# Substitutions in a minibinder against a sigma-70 factor

The starting design is a 63-residue minibinder modelled against RNA polymerase sigma-70 factor from a Bacteroidota bacterium. Its third helix lies along a largely hydrophobic surface formed by the target's helices, with its second helix and a loop adding contacts alongside.

Target sequence: MHPENLQFERIRQGDVREYEKVFRTYYQALCNYACTFLKDPDEAEETVQQVFVTIWNKREQISINTTLQAYLYRAVNNASLNRIRHQKVRNEHRDQVMAMESPVVEHTAQQVISKELTREIRKAVEALPDKCREAFEMSRYEGLSYAEIAEQQGVSVKAIEKQMGKALRLLRVALADYLPLILLYLSEGFRS

Starting design: MSIKDLSIEDLENLDLDLEELQELFEELLEYFRDGEGDEEVIELFESVAFPLILYEYAANHFQ

In silico complex, binder last:
């Protein structure tokens, strides 16, 4: 269990005040995020409200293996994309999909997202098996080419390619639930 | 390189550098803004996003 999920454990146990606190903390930001996909503020609010209703109703069955922030954004991301797919089938003429148009994110929210991603990526890299972690660190931190890494380790370039591929696959699995935060962070970086 | 020809395996095998990943991400973002954000484009977007965030992490953090 992620240590930051003590707040959710209180919600799971029926703490209405803690649930309301989470709602007040994230509601507007999640609506702004949903609105980048849906373009209609009323649909964005409905989507976010439904996510929170689901969280409360199924709180005893929900497993949160990430930070609560990452979970909420993933839930809203999935619900928004689902709505877009259904609208595209039923109402193609009506809507232009503008998903991932840069959401309005406050400066402090961006800093919190950046700090959270940094922490989670560091944890994922540290959890890598030794050989693939070493190859990843030499390539990304030290800037060595695969040929240079292979020479230093006394192995073939193909062996290093294999270790890097393994590292990237393991990191993708470890960070999969953070994908909406990653996309949000990267999209904001290209807006400025 | 064409966005239409990319896969997760291609990204891993191509050993794309930071600049190449940034260019691909910008192209995918443009497709998404133009209303081309279907499931296939979203999957490519995700495939580029993971290597890109790892490069940005490494560039912004020392051991």
């Amino acid at each position: 269990m992620h240590p930051e999920n003590l707040q959710f454990e209180r919600i799971r146990q029926g703490d209405v005040r803690e649930y309301e606190k989470v709602f007040r903390t994230y509601y507007q930001a999640l609506c702004n995020y949903a609105c980048t996909f849906l373009k209609d503020p009323d649909e964005a609010e409905e989507t976010v409200q439904q996510v929170f209703v689901t969280i409360w109703n199924k709180r005893e069955q929900i497993s949160i293996n990430t930070t609560l922030q990452a979970y909420l954004y993933r839930a809203v991301n999935n619900a928004s994309l689902n709505r877009i797919r259904h609208q595209k089938v039923r109402n193609e003429h009506r809507d232009q999909v503008m998903a991932m148009e840069s959401p309005v994110v406050e400066h402090t929210a961006q800093q919190v997202i950046s700090k959270e991603l940094t922490r989670e990526i560091r944890k994922a890299v540290e959890a890598l098996p030794d050989k693939c972690r070493e190859a990843f660190e030499m390539s990304r931190y030290e800037g060595l080419s695969y040929a240079e890494i292979a020479e230093q380790q006394g192995v073939s370039v193909k062996a290093i390619e294999k270790q890097m591929g393994k590292a990237l696959r393991l990191l993708r699995v470890a960070l999969a639930d953070y994908l909406p935060l990653i996309l949000l962070y990267l999209s904001e970086g290209f807006r400025s | 390189m064409s966005i239409k020809d990319l896969s997760i395996e291609d990204l891993e095998n191509l050993d794309l550098d930071l600049e190449e990943l940034q260019e691909l991400f910008e192209e995918l973002l443009e497709y998404f803004r133009d209303g081309e954000g279907d499931e296939e484009v979203i999957e490519l977007f995700e495939s580029v996003a993971f290597p890109l965030i790892l490069y940005e992490y490494a560039a912004n953090h020392f051991q």

All structures and binding effects described here are computed, not measured. Each trial alters the best design so far, called the reference, and is compared with it. Substitutions always refer to the binder.

## Trial 1. How does p.Leu28Ala fare in the second helix?

Result: It is predicted to be beneficial and is carried into the reference. Neither leucine nor alanine holds a steady contact with the target, but elsewhere binder Glu12 now rests against target Arg169. The smaller side chain may let the binder settle differently, though the local contacts do not explain the gain.

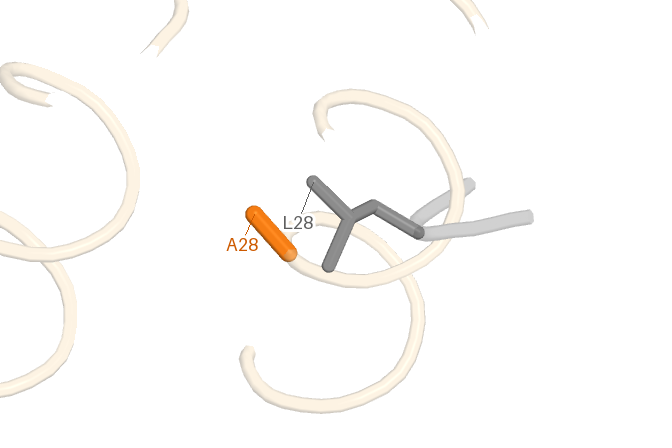
Close-up of p.Leu28Ala, with the old side chain gray and the new one orange; target residues, blue in other close-ups, are too distant to appear. Throughout, dashed lines are the polar contacts of just the one model drawn; only those that persist from model to model count as bonds in the text.

## Trial 2. What follows from p.Leu52Tyr and p.Tyr55Met in the third helix?

Result: The pair is predicted to be severely damaging, and the reference stands. Binder Leu52 normally meets target Leu186 and Phe190, while binder Tyr55 lies against target Arg140. The variant cannot be placed reliably. Tyrosine may crowd the hydrophobic patch, or methionine may be a poor replacement for a flat ring against arginine.

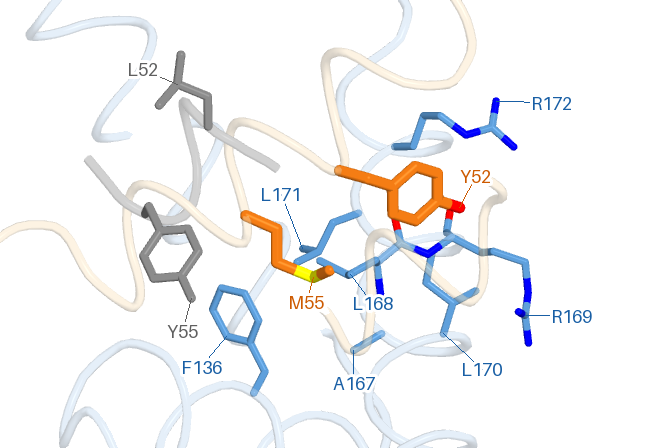
p.Leu52Tyr and p.Tyr55Met laid onto the earlier pose, with target residues including Phe136, Leu168 and Leu171.

## Trial 3. What do p.Glu26Leu and p.Ala58Arg do?

Result: They give a far poorer predicted binder and are discarded. In the reference, second-helix Glu26 only grazes target Phe190, and third-helix Ala58 sits against target Arg140. No dependable pose emerges. A long, positive side chain beside a target arginine is a plausible cause, but the substitutions are not separated.

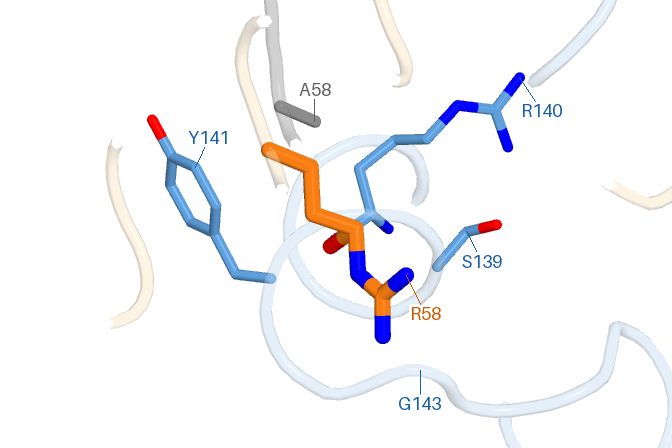
p.Ala58Arg near target Ser139, Arg140 and Tyr141.

## Trial 4. How do p.Glu36Asp, p.Leu52Arg and p.Ala58Val fare together?

Result: They are expected to hurt badly, so none is kept. The binder's loop residue Glu36 only brushes target Lys88 beforehand, and the variant's position is uncertain. Arginine would bring charge to target Leu186 and Phe190, while valine adds branched bulk by target Arg140. Either could disrupt the fit.

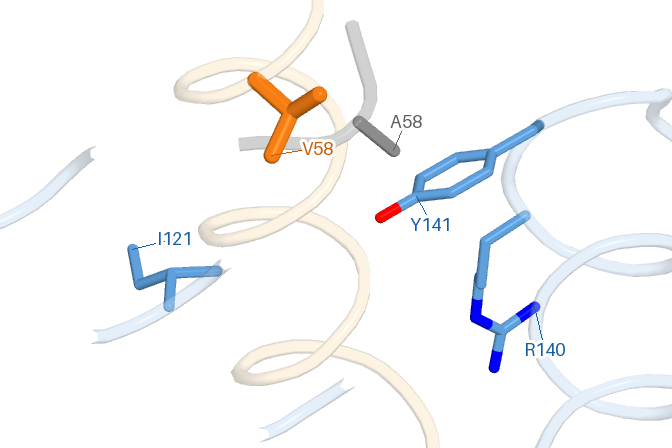
p.Ala58Val with target Ile121, Arg140 and Tyr141.

## Trial 5. What happens with p.Arg33Ala in the second helix?

Result: This substitution is predicted to be deleterious and is dropped. Arginine lies against target Lys39, whereas alanine makes no lasting contact. The pose shifts, and binder Phe32 parts from target Phe37. Since arginine and lysine are both positive, the long side chain probably contributes through packing, helping to hold this edge in place.

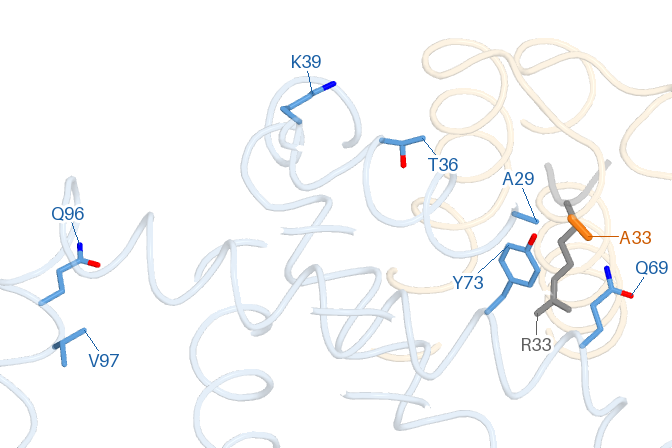
p.Arg33Ala with target residues including Thr36 and Lys39.

## Trial 6. What is the effect of p.Leu52Met with p.Tyr55His?

Result: The predicted effect is strongly deleterious, leaving the reference unchanged. Methionine stays hydrophobic and histidine keeps a ring, yet no trustworthy pose remains. The original third-helix contacts with target Leu186, Phe190 and Arg140 may depend on shape as well as chemical class.

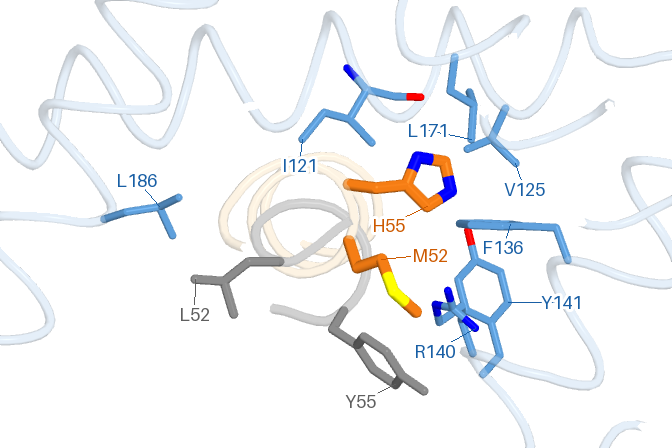
p.Leu52Met and p.Tyr55His laid onto the earlier pose, with target residues including Arg140, Tyr141 and Leu186.

## Trial 7. How does the binder respond to p.Leu52Ile and p.Ala58Gln?

Result: It becomes a much poorer predicted binder, and both are set aside. Again there is no reliable placement. Isoleucine moves the branch of the side chain facing target Leu186 and Phe190, and glutamine needs more room by target Arg140. Every replacement of binder Leu52 or Ala58 has come with another substitution, so individual blame is uncertain.

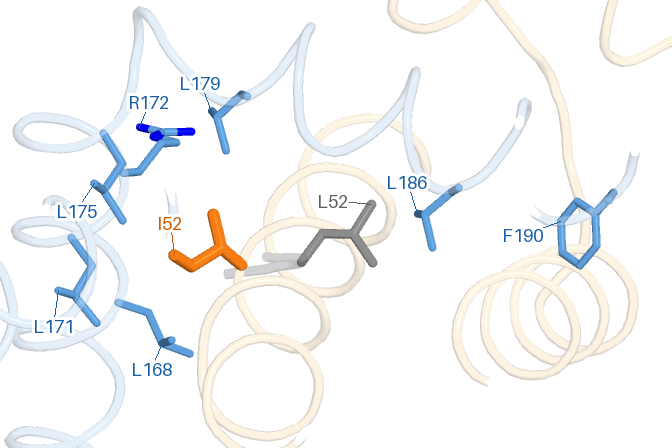
p.Leu52Ile with target residues including Leu175, Leu186 and Phe190.

## Trial 8. What do p.Leu29His and p.Phe32Ile do in the second helix?

Result: Together they are predicted to be advantageous, and both enter the reference. Histidine hydrogen-bonds to the backbone of target Thr36, where leucine had no stable contact. Isoleucine only skims target Phe37, Leu81 and Ile84, although phenylalanine pressed against the first two.

The third helix also gains contacts: binder Ile42 with target Arg85, binder Phe45 with target Phe37, and binder Glu46 with target Leu81. The polar anchor, the reduced bulk or both may allow this closer seating.

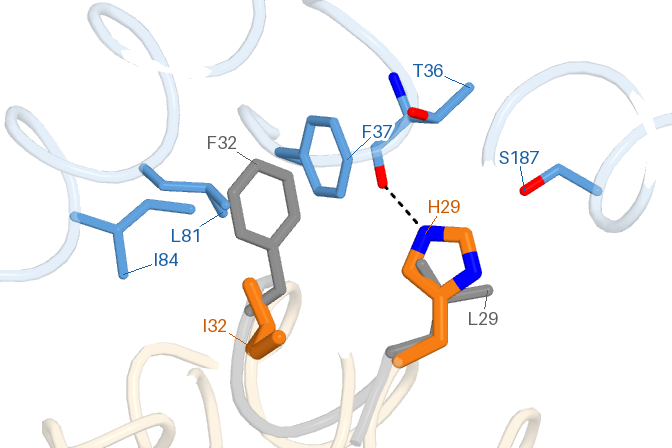
p.Leu29His and p.Phe32Ile with target residues including Thr36, Phe37, Leu81 and Ile84.

## Trial 9. What comes of p.Asn13Ser and p.Leu14Met?

Result: The pair is predicted to be neutral and is not retained. In the first helix, asparagine's faint contact with target Gly165 gives way to serine's equally faint ones with target Tyr146 and Glu161. In the adjoining loop, Met14 hydrogen-bonds to target Tyr146, which Leu14 did not. That bond uses the binder's backbone, so it need not require methionine.

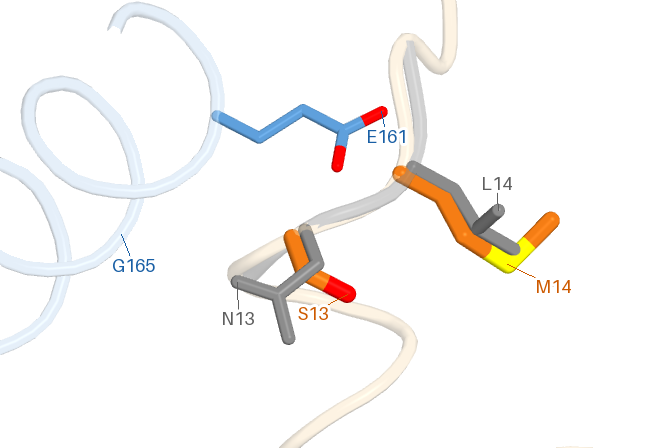
p.Asn13Ser and p.Leu14Met near target Glu161 and Gly165.

## Trial 10. How do p.Glu12Val, p.Phe25Leu and p.Ile53Val fare, one in each helix?

Result: The combination is expected to hurt greatly and is rejected. In the reference, Glu12 meets target Arg169, Phe25 covers target Leu183 and Leu186, and Ile53 nestles among target Ile121, Ile182, Tyr185 and Leu186. The variant has no convincing pose. Losing a negative charge near arginine while shrinking two hydrophobic side chains may remove too much support at once.

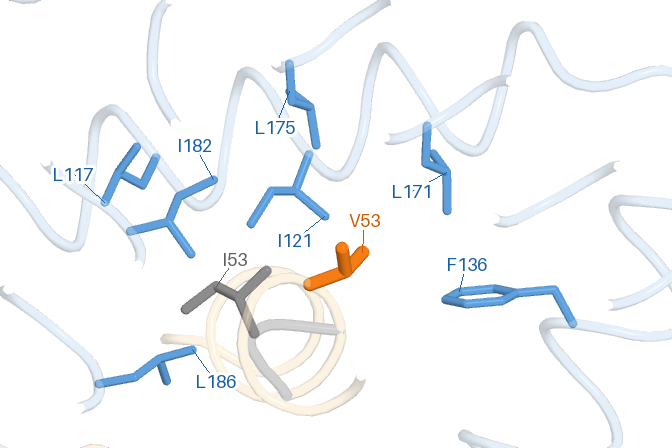
p.Ile53Val with target residues including Ile121, Ile182 and Leu186.

## Trial 11. What happens when p.Arg33Ala accompanies p.Phe50Ile?

Result: This is a poorer predicted binder, and the reference stays. Binder Arg33, now lying against target Thr36, becomes an alanine with only glancing contacts. Third-helix Phe50 spans target Arg172, Leu175, Leu179 and Ile182, but isoleucine keeps only Arg172. Binder Glu46 also loses target Leu81. The ring appears to fill this site better, although p.Arg33Ala was deleterious alone and could account for the decline.

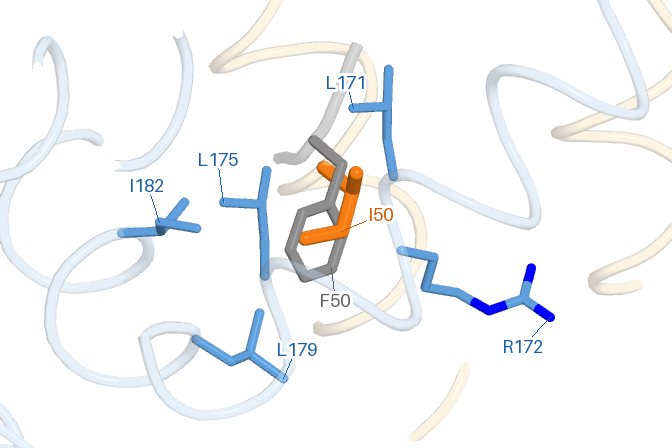
p.Phe50Ile with target residues including Arg172, Leu175, Leu179 and Ile182.

## Trial 12. What do p.Phe45Leu, p.Phe50Ala and p.Leu54Lys do to the third helix?

Result: They are predicted to be highly damaging, and none goes forward. Binder Phe45 ordinarily bridges target Phe37 and Leu183, Phe50 occupies the site around target Leu175, and Leu54 contacts target Phe136 and Leu171. The variant cannot be positioned with confidence. Removing two rings and putting a charge against hydrophobic residues probably undermines the central packing.

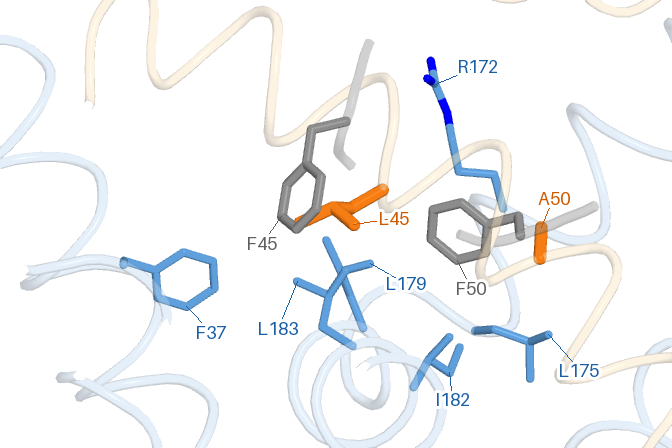
p.Phe45Leu and p.Phe50Ala laid onto the earlier pose, with target residues including Phe37, Leu175 and Leu183.

## Trial 13. How does p.Asp34Asn fare in the second helix?

Result: It is predicted to be tolerated, without gain, so aspartate stays. Aspartate forms a salt bridge with target Lys39, whereas uncharged asparagine scarcely reaches it. The bridge seems to contribute little, perhaps because water competes for both charges.

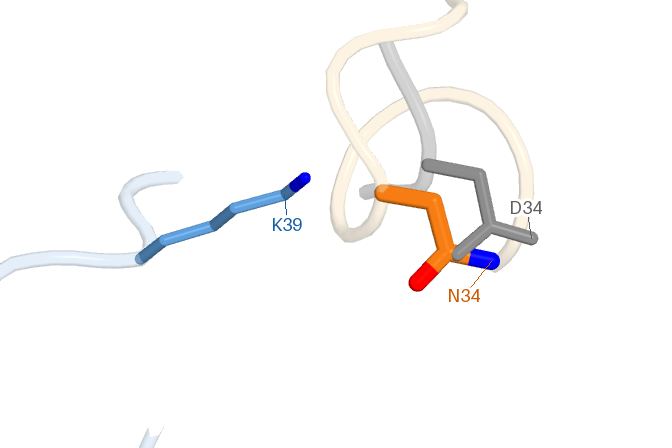
p.Asp34Asn beside target Lys39.

## Trial 14. What follows from p.Pro51Gln, p.Ile53Val and p.Tyr57Phe in the third helix?

Result: The set is predicted to be neutral and is not adopted. Glutamine reaches target Leu168, where proline had no steady partner. Valine keeps target Ile121, Ile182 and Tyr185 but loses Leu186. Phenylalanine retains tyrosine's contacts with target Thr118, Ile121, Arg122 and Tyr141, suggesting that the ring matters more than the hydroxyl.

Binder Ile42 and Glu46 lose target Arg85 and Leu81, respectively, so gains and losses may cancel. This also suggests that p.Ile53Val alone does not explain trial 10.

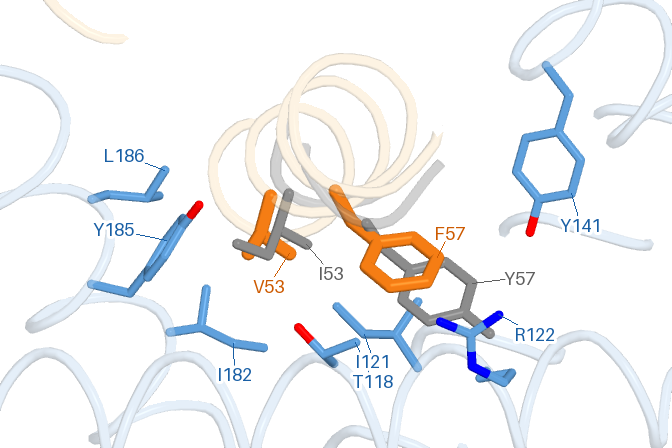
p.Ile53Val and p.Tyr57Phe with target residues including Ile121, Tyr141, Ile182 and Tyr185.

## Trial 15. How do p.Asn13Ser, p.Pro51Gln and p.Asn60Gln fare together?

Result: They give a far better predicted binder, which becomes the reference. Ser13 again grazes target Tyr146 and Glu161, and Gln51 again meets target Leu168. Late in the third helix, Asn60 only brushes target Tyr185. The longer glutamine hydrogen-bonds to that tyrosine and to the backbone of target loop residues Gln111 and Ile113, also resting against Ile113.

Binder Ile53 gains target Ile113 and Leu117, and the backbone of binder Leu14 bonds to target Tyr146, although binder Glu46 loses target Leu81. Gln60 is the likeliest contributor, since the other substitutions appeared in neutral variants, but it is not tested alone.

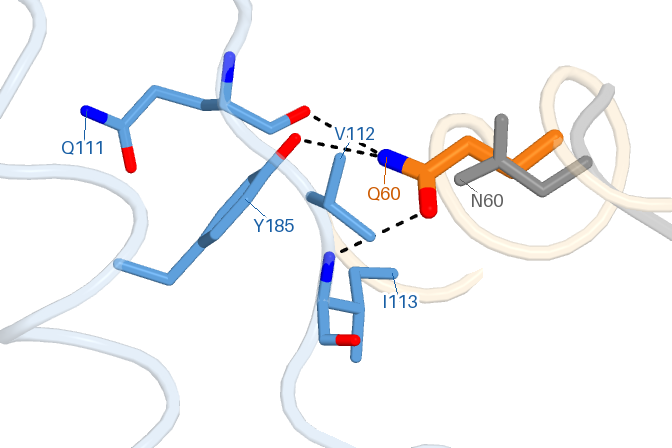
p.Asn60Gln with target Gln111, Val112, Ile113 and Tyr185.

## Trial 16. What is the effect of p.Glu26Gln and p.Asp34Asn in the second helix?

Result: The predicted effect is neutral, and the reference is kept. Gln26 lies more fully against target Phe190 than glutamate does. Asn34 again gives up the salt bridge to target Lys39, and binder Glu39 loses its bridge to target Arg85. These charge pairs may be dispensable, or the added packing may offset them.

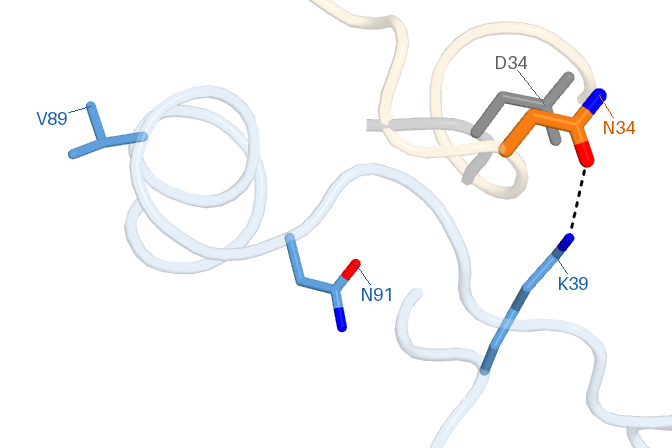
p.Asp34Asn with target Lys39, Val89 and Asn91.

## What does this target want from a binder?

The best design comes from trial 15 and carries p.Asn13Ser, p.Leu28Ala, p.Leu29His, p.Phe32Ile, p.Pro51Gln and p.Asn60Gln. It has a confidently modelled interface and is a far better predicted binder than the start.

Final design: MSIKDLSIEDLESLDLDLEELQELFEEAHEYIRDGEGDEEVIELFESVAFQLILYEYAAQHFQ

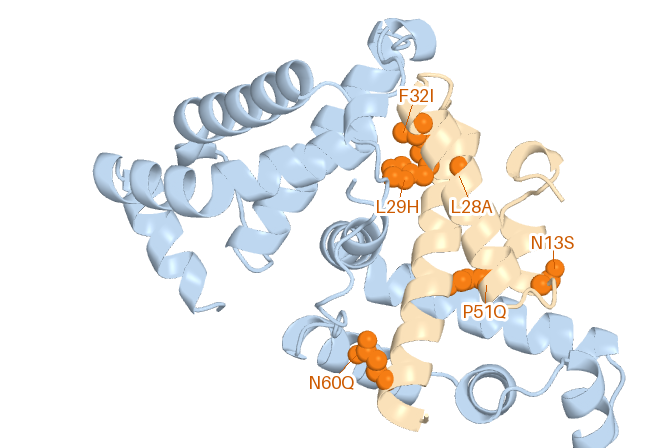
The final complex, with the target pale blue, the binder pale orange and side chains that differ from the start as orange spheres.

The predictions favor a hydrophobic center on the binder's third helix: aromatic rings at 45, 50 and 57, and aliphatic side chains at 52, 53 and 54. These cover target Phe37, Ile121, Phe136 and the stretch from Leu171 to Leu186, supported by binder Phe25. Beside target Arg140, they favor keeping binder Tyr55 and the small Ala58.

Around that center, they favor polar side chains that reach the target's backbone, as binder His29 and Gln60 do, along with a long Arg33 and a small Ala28. The best design also has Ile32, Ser13 and Gln51, whose separate contributions are unknown. The salt bridge from binder Asp34 appears optional.

The predictions argue against truncating binder Arg33, shrinking several hydrophobic side chains together, placing charge at 52 or 54, or enlarging Ala58. Apart from Arg33, these cautions rest on combined substitutions and are less certain for any single position.